# Designing a minibinder against a Burkholderia LysR substrate-binding domain-containing protein

Target sequence: DHPLGRLRLGTMESTAAARLPEVLARYHQRWPEVGLELVTGVTRRLIEQVRDFELDAALLATPPQPELLDPVVFEQVSVYHEPLALIAPRGHPRIVSARDLRVSTLVAFERGCAYRGYVERWYAAPECQPSRVLELGSYHAILACVAAGAGVAIAPRNVLDGSPMSAAMSIHAVADIAPVDTLLVWRRGHGSAALLALRDALLAQAGGTDDQARAPTTGEAVAGKPG

Starting binder: SMLETKFDLLAEMLEKIAKMKNSNYEMLYIVAKMIKIVKESDDDTLSDDEIEKIEKLIDKLEKKVKDLDKKDRKKIKKIMKKFLKVLKR

Backbone model:
Amino acid sequence: DHPLGRLRLGTMESTAAARLPEVLARYHQRWPEVGLELVTGVTRRLIEQVRDFELDAALLATPPQPELLDPVVFEQVSVYHEPLALIAPRGHPRIVSARDLRVSTLVAFERGCAYRGYVERWYAAPECQPSRVLELGSYHAILACVAAGAGVAIAPRNVLDGSPMSAAMSIHAVADIAPVDTLLVWRRGHGSAALLALRDALLAQAGGTDDQARAPTTGEAVAGKPG
Amino acid sequence: SMLETKFDLLAEMLEKIAKMKNSNYEMLYIVAKMIKIVKESDDDTLSDDEIEKIEKLIDKLEKKVKDLDKKDRKKIKKIMKKFLKVLKR
Repeated sequence: DHPLGRLRLGTMESTAAARLPEVLARYHQRWPEVGLELVTGVTRRLIEQVRDFELDAALLATPPQPELLDPVVFEQVSVYHEPLALIAPRGHPRIVSARDLRVSTLVAFERGCAYRGYVERWYAAPECQPSRVLELGSYHAILACVAAGAGVAIAPRNVLDGSPMSAAMSIHAVADIAPVDTLLVWRRGHGSAALLALRDALLAQAGGTDDQARAPTTGEAVAGKPG
Repeated sequence: SMLETKFDLLAEMLEKIAKMKNSNYEMLYIVAKMIKIVKESDDDTLSDDEIEKIEKLIDKLEKKVKDLDKKDRKKIKKIMKKFLKVLKR
């Protein structure tokens, strides 16, 4: 029951960059006997790695295909709620639907990224599909492309809020793309003490103050923002 | 088409830079600006003005490439040479 041993954690790049440094530093200070190993990947690959015992747990976005997280196989808990935005070159007119796009290149992570899946559904009709997808492996590269005017992308707000590049682009809160939860996922029956301690630390951080007070996110509670 | 070939080479360059251990926003931005010029061309070929703009961006990129480690520098220079060979076609 004491947290110790190896903990192999997978994560989305956005979560690793925006959410993890402080919480993992506190986790290591609290539980120094845990050897934490961190890798990044897209949601679909992370699910496969947890399924196949290549990872002990993963932080990933709710997949567009919910059947990928079979509850017979996986346990999960929502740890973050991530509003998404469509980003486009500066000066792009208001975007309500994919028909409004004046740039035909989508800049995105590889297939298997959950956010890419949601934006691809948003394009909807075949005539609205991007003429090209430019696959990149980091938000730094994606934001650079959008800022330079080379494409459009989907990004979580926490990435945009932390980037000075946001001033060089237009940001569109498209109603048809709902916020996406970030989940901690592991195989059912394999919740080690180290993993469960990490879960608790993540839930504490997600509350923004005392994690013991955090309730599951509701729309009204989020809209009522403390402060 | 030749614009599509130019686009493909620039996209390959961007992806190689994005995979480098130390992300370099300035290099990414420079290459992305060249991609924008190629995608916004109205014709099947680039105008003399567009070529001049891209050549200035290549000059800026070359300065940044000199700061890369030897392995990464070689990779980027190789694809830059391929791109330059087709730029004026």

All structures and binding effects here are model predictions, not experimental findings.

## Mutant 1

Problem. In which direction do the binder swaps Asp8 to Trp, Tyr25 to Val and Ala32 to Ile push predicted binding?

Solution. Downward, so the starting design remains the current lead. There, Asp8 forms a salt bridge with target Arg132, Tyr25 rests against target Ala144 and Met165, and Ala32 meets target Cys145. Tryptophan cannot supply that negative charge, and isoleucine may crowd a snug site, but the mutant has no reliable placement and no swap can be singled out.

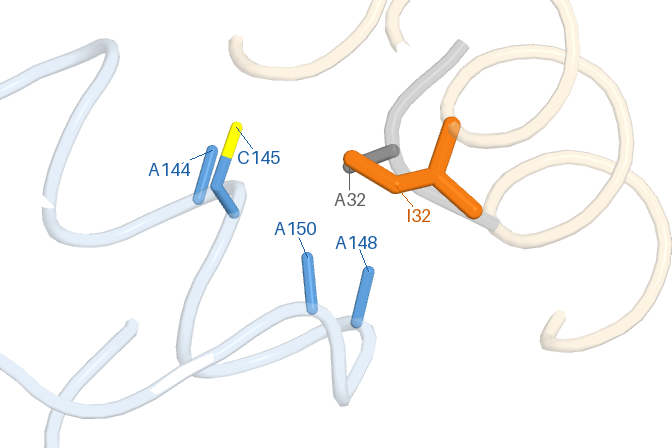
Ala32 to Ile near target Ala144, Cys145, Ala148 and Ala150, with the old side chain gray, the new one orange and target residues blue. In every panel, a dashed line is a polar contact in that particular model; a bond that most other predictions lack is treated as absent in the text.

## Mutant 2

Problem. Is the mutant with Leu28 to Val and Tyr29 to Leu predicted to strengthen or weaken binding?

Solution. It is predicted to weaken it. In the current lead's second helix, Leu28 covers target Ala141, and Tyr29 covers target Ala147 and Ala148. Smaller side chains may fail to reach these alanines, though the mutant's position is too uncertain to tell.

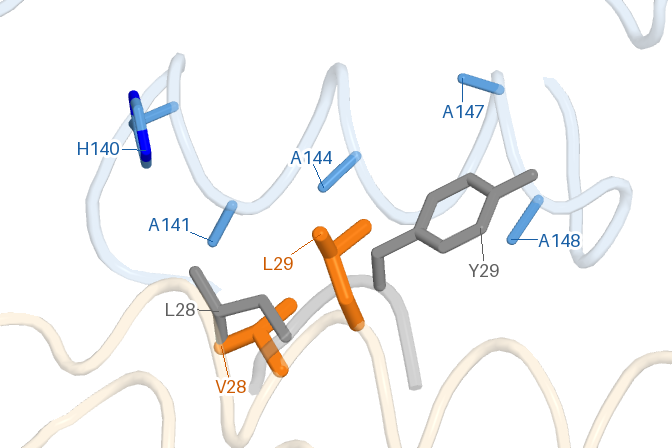
Tyr29 to Leu and Leu28 to Val near target His140, Ala141, Ala144, Ala147 and Ala148.

## Mutant 3

Problem. Should Phe7 to Ile with Phe83 to Val be considered a downgrade from the current lead?

Solution. No, it is a large predicted upgrade, and both swaps are kept. In the first helix, Phe7 leans on target Arg132, whereas Ile7 only grazes target Arg132 and Leu134. Position 83, in the fourth helix, has no lasting target contact either way. Binder Lys36 gains contact with target Ala150. Perhaps the binder seats better, but neither swap can claim the credit.

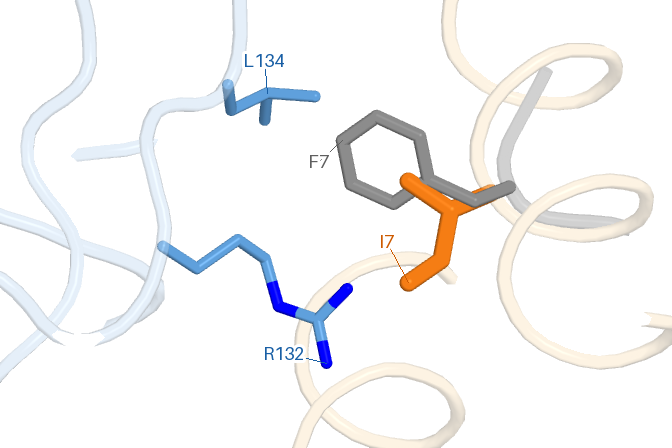
Phe7 to Ile near target Arg132 and Leu134, with the old binder laid onto the new pose.

## Mutant 4

Problem. Does Ile7 to Val with Leu28 to Ile reduce the binder's predicted affinity?

Solution. Yes, sharply. In the current lead, Ile7 makes only light contact, while Leu28 now lies against target His140. The mutant finds no convincing pose. Isoleucine branches closer to the backbone than leucine and may fit poorly at 28, although the shorter Val7 could also be responsible.

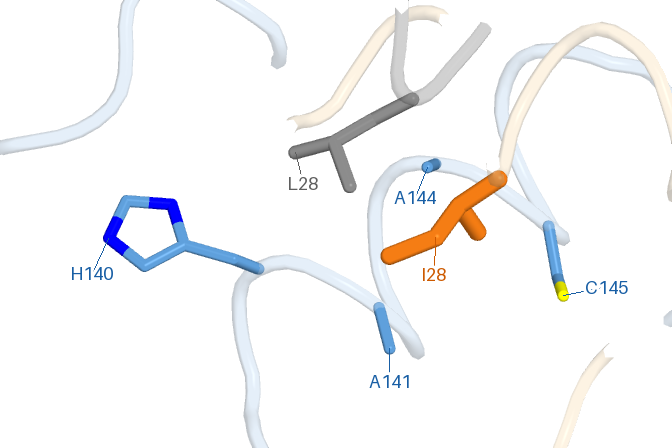
Leu28 to Ile near target His140, Ala141, Ala144 and Cys145.

## Mutant 5

Problem. How does Tyr25 to Leu compare with the current lead in predicted affinity?

Solution. It falls far short. Tyr25, in the second helix, spans target His140, Pro164 and Met165. Leucine keeps Pro164 and Met165 but loses His140. That loss may contribute, and a hydrophobic side chain alone is evidently not enough here.

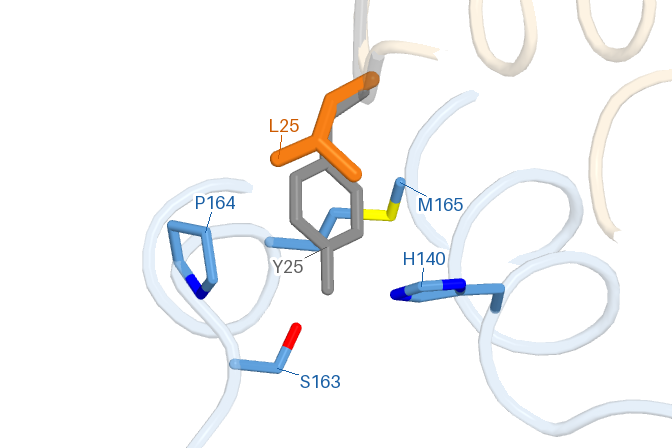
Tyr25 to Leu near target His140, Ser163, Pro164 and Met165.

## Mutant 6

Problem. If the current lead acquires Ala11 to Leu, which way would binding move?

Solution. Upward, the model predicts, and the swap is kept. From the first helix, Ala11 just brushes Leu134 and Leu136 on a target strand. Leucine reaches far enough to nestle against Leu136, probably burying more hydrophobic surface. Binder Lys39 also gains a hydrogen bond to target Thr105.

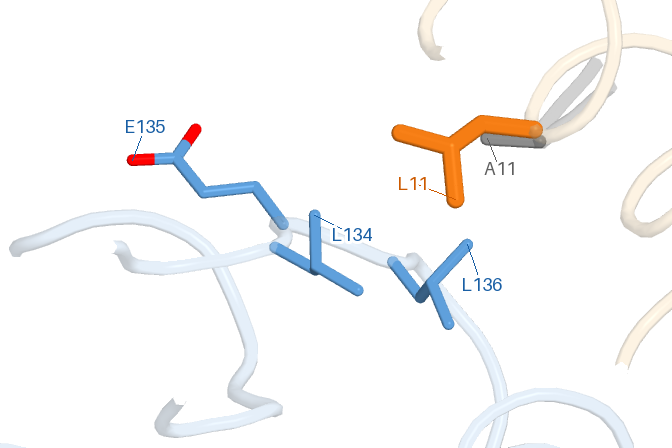
Ala11 to Leu near target Leu134, Glu135 and Leu136.

## Mutant 7

Problem. In which direction does Lys39 to Val push predicted binding?

Solution. Steeply downward. Lys39, in the second helix, lies along target Thr105 and Ala150 and hydrogen-bonds to Thr105. Valine has neither the reach nor a polar tip, which may explain why the mutant cannot be placed reliably.

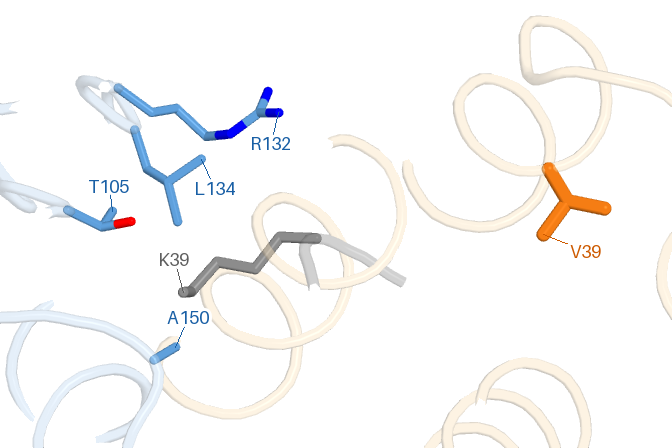
Lys39 to Val near target Thr105, Arg132, Leu134 and Ala150, with the mutant laid onto the earlier pose.

## Mutant 8

Problem. Are Glu15 to Asn, Lys60 to Glu and Glu62 to Ala together predicted to strengthen or weaken binding?

Solution. They are predicted to weaken it greatly. Like Glu15, Asn15 touches target Leu136 and hydrogen-bonds to the backbone of target Gly137. Positions 60 and 62, in the third helix, make no steady target contact. Binder Leu11 gains target Leu134, but binder Glu4 loses its salt bridge to target Arg132, and binder Lys33 leaves target Ala148. All the swaps alter charge, and the cause remains unresolved.

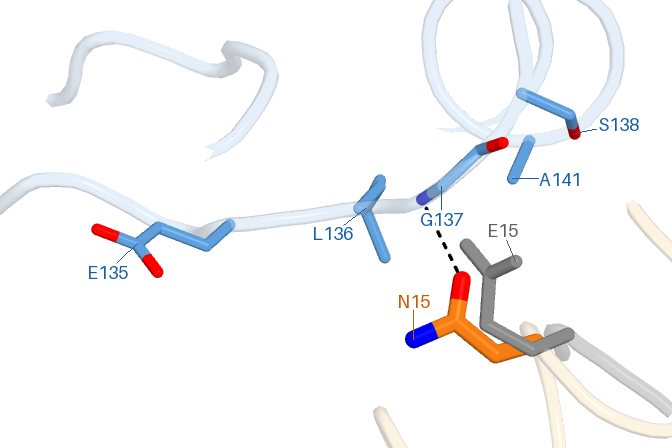
Glu15 to Asn near target Leu136, Gly137 and Ser138.

## Mutant 9

Problem. Should Glu15 to Trp be considered a downgrade from the current lead?

Solution. Yes, a large predicted downgrade, with no dependable pose. From the first helix, Glu15 lies against target Leu136 and hydrogen-bonds to the target's Gly137 backbone. A bulky ring without a carboxylate probably suits this polar site poorly.

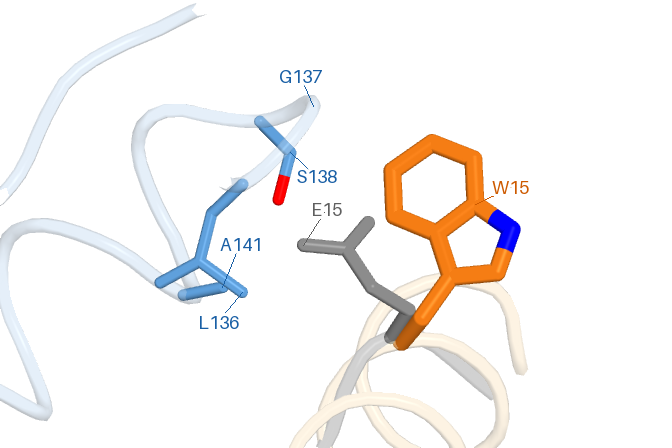
Glu15 to Trp near target Leu136, Gly137 and Ser138, with the mutant laid onto the earlier pose.

## Mutant 10

Problem. Does Leu11 to Phe with Glu40 to Asp reduce predicted affinity?

Solution. Yes, considerably. In the current lead, Leu11 sits against target Leu136, and Glu40, in the second helix, skims target Gly149. Phenylalanine is bulkier and aspartate shorter, but the mutant's placement is too uncertain to show which matters.

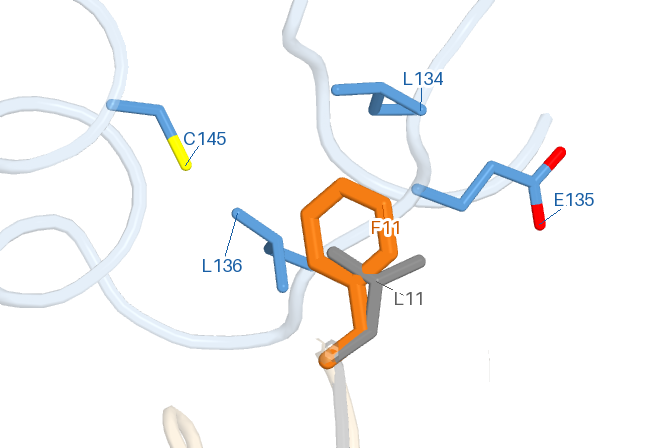
Leu11 to Phe near target Leu134, Leu136 and Cys145, with the mutant laid onto the earlier pose.

## Mutant 11

Problem. How does Glu15 to Asp compare with the current lead in predicted affinity?

Solution. It matches it closely and is not adopted. Aspartate preserves the contact with target Leu136 and the hydrogen bond to the target's Gly137 backbone, while binder Leu11 gains target Leu134. Either length of acidic side chain seems to serve.

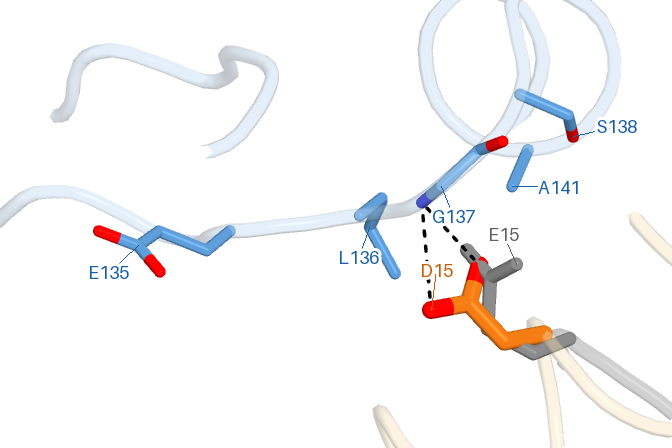
Glu15 to Asp near target Leu136, Gly137 and Ser138.

## Mutant 12

Problem. If the current lead acquires Leu11 to Phe, Lys39 to Glu and Glu40 to Asp, which way would binding move?

Solution. Far downward, by prediction. Phe11 adds target Leu134 and Cys145 to the Leu136 contact. Glu39 still hydrogen-bonds to target Thr105 but loses lysine's packing against Thr105 and Ala150. Asp40 loses the faint touch on target Gly149, and binder Glu4's salt bridge to target Arg132 disappears. Wider contact at 11 does not ensure a better design.

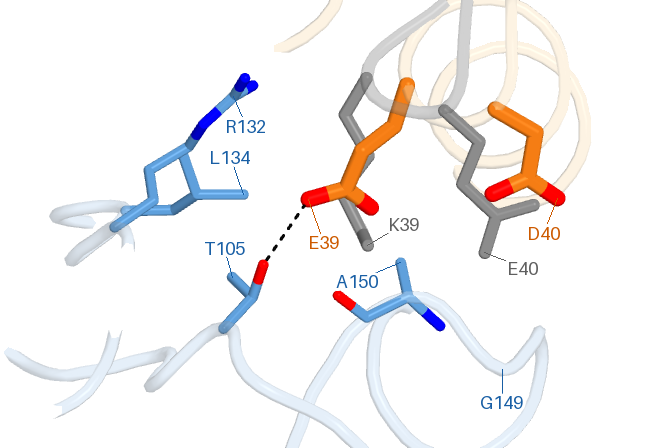
Lys39 to Glu and Glu40 to Asp near target Thr105, Gly149 and Ala150.

## Mutant 13

Problem. In which direction does Tyr25 to Asp push predicted binding?

Solution. It stays about level, and Tyr25 is retained. Tyrosine's only steady partner in the current lead is target Met165, which aspartate also touches. An aromatic ring therefore seems dispensable here. The contacts do not explain why aspartate is tolerated when leucine, on an earlier lead, is not.

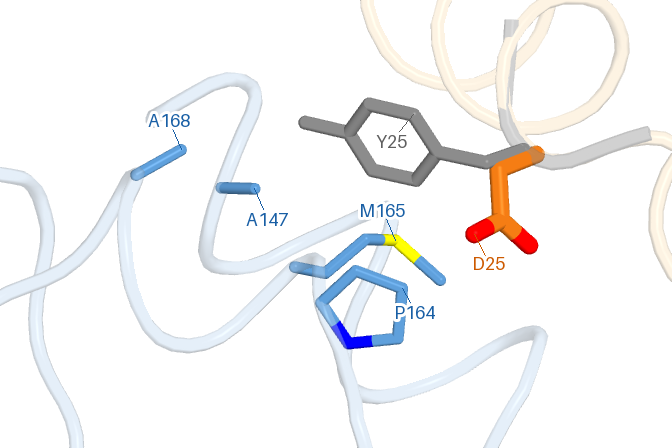
Tyr25 to Asp near target Ala147, Pro164, Met165 and Ala168.

## Mutant 14

Problem. Are Leu11 to Trp, Ala18 to Ile and Leu28 to Trp together predicted to strengthen or weaken binding?

Solution. They are predicted to weaken it severely. In the current lead, Leu11 meets target Leu136, Leu28 meets target His140, and Ala18, in the first helix, lightly contacts target Ser138, His140 and Ala141. Every swap adds bulk, so crowding is plausible, though no trustworthy pose emerges to confirm it.

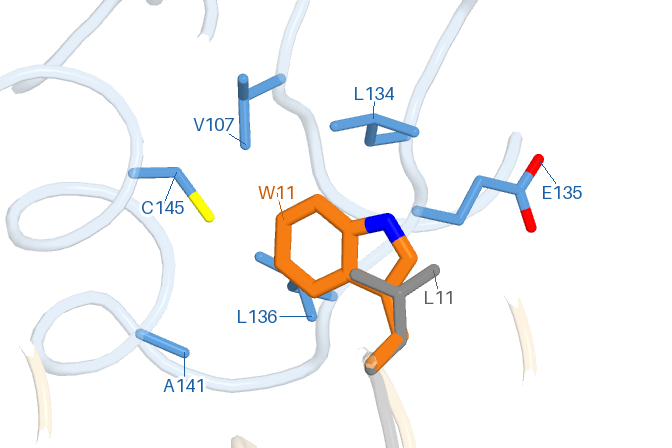
Leu11 to Trp near target Leu134, Leu136, Ala141 and Cys145, with the mutant laid onto the earlier pose.

## Mutant 15

Problem. Should the combination of Glu15 to Asp, Lys21 to Pro and Glu62 to Ala be considered a downgrade from the current lead?

Solution. No, it is a predicted upgrade, and all three swaps are kept. Asp15 maintains the contacts with target Leu136 and Gly137. Binder Leu11 gains target Leu134, while binder Lys33 loses target Ala148. Positions 21 and 62 have no steady target partner before or after. Since Asp15 alone is neutral, the gain probably involves Pro21, which could stiffen its loop, or Ala62, which favors a helix.

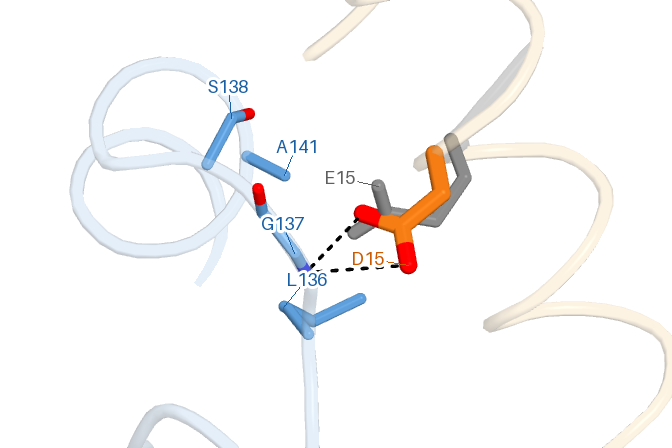
Glu15 to Asp near target Leu136, Gly137, Ser138 and Ala141.

## Mutant 16

Problem. Does Pro21 to Gln reduce predicted affinity?

Solution. Yes, greatly, so Pro21 stays. Neither residue makes lasting target contact, and binder Lys33 even regains target Ala148, so contacts do not explain the drop. Proline may help by restraining the loop between the binder's two contacting helices.

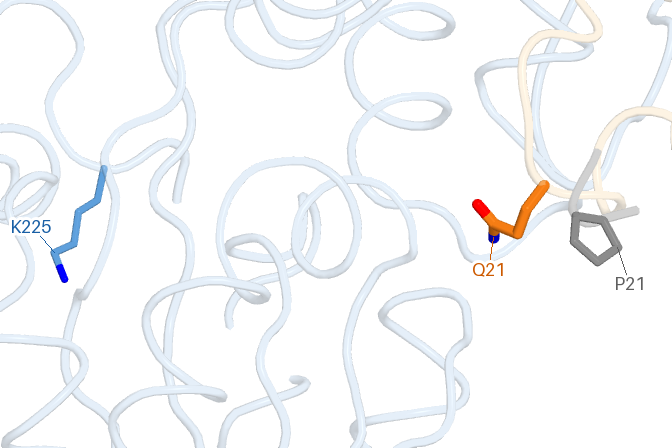
Pro21 to Gln near target Lys225.

## What the predictions favor

The best design is mutant 15, predicted to bind far better than the start and with a confidently modelled interface. It carries Phe7 to Ile, Ala11 to Leu, Glu15 to Asp, Lys21 to Pro, Glu62 to Ala and Phe83 to Val.

Final sequence: SMLETKIDLLLEMLDKIAKMPNSNYEMLYIVAKMIKIVKESDDDTLSDDEIEKIEKLIDKLAKKVKDLDKKDRKKIKKIMKKVLKVLKR

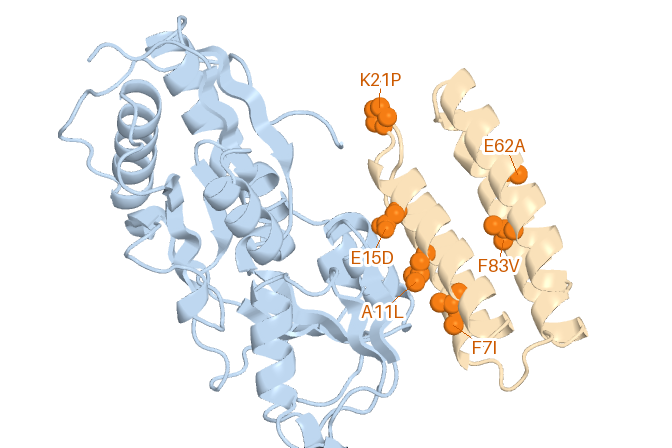
The final complex, with the target pale blue, the binder pale orange and side chains differing from the start as orange spheres.

The predictions favor a first helix with medium-sized hydrophobic side chains: Leu11 against target Leu134 and Leu136, and Leu14 against target Leu136 and Ala141. Position 15 suits aspartate or glutamate, hydrogen-bonded to the target's Gly137 backbone.

In the second helix, the favored design sets Leu28 on target His140, Tyr29 on target Ala147 and Ala148, and small Ala32 on target Ala144 and Cys145, though none is tested alone. Lys36 covers target Gly149 and Ala150, and long, polar Lys39 reaches target Thr105. Position 25, beside target Met165, accepts tyrosine or aspartate, and the connecting loop favors Pro21.

The predictions argue against tryptophan at 15, glutamine at 21, leucine at 25 and valine at 39. Aromatic residues at 11 and replacements for Leu28 also look risky, although that evidence comes only from combined swaps.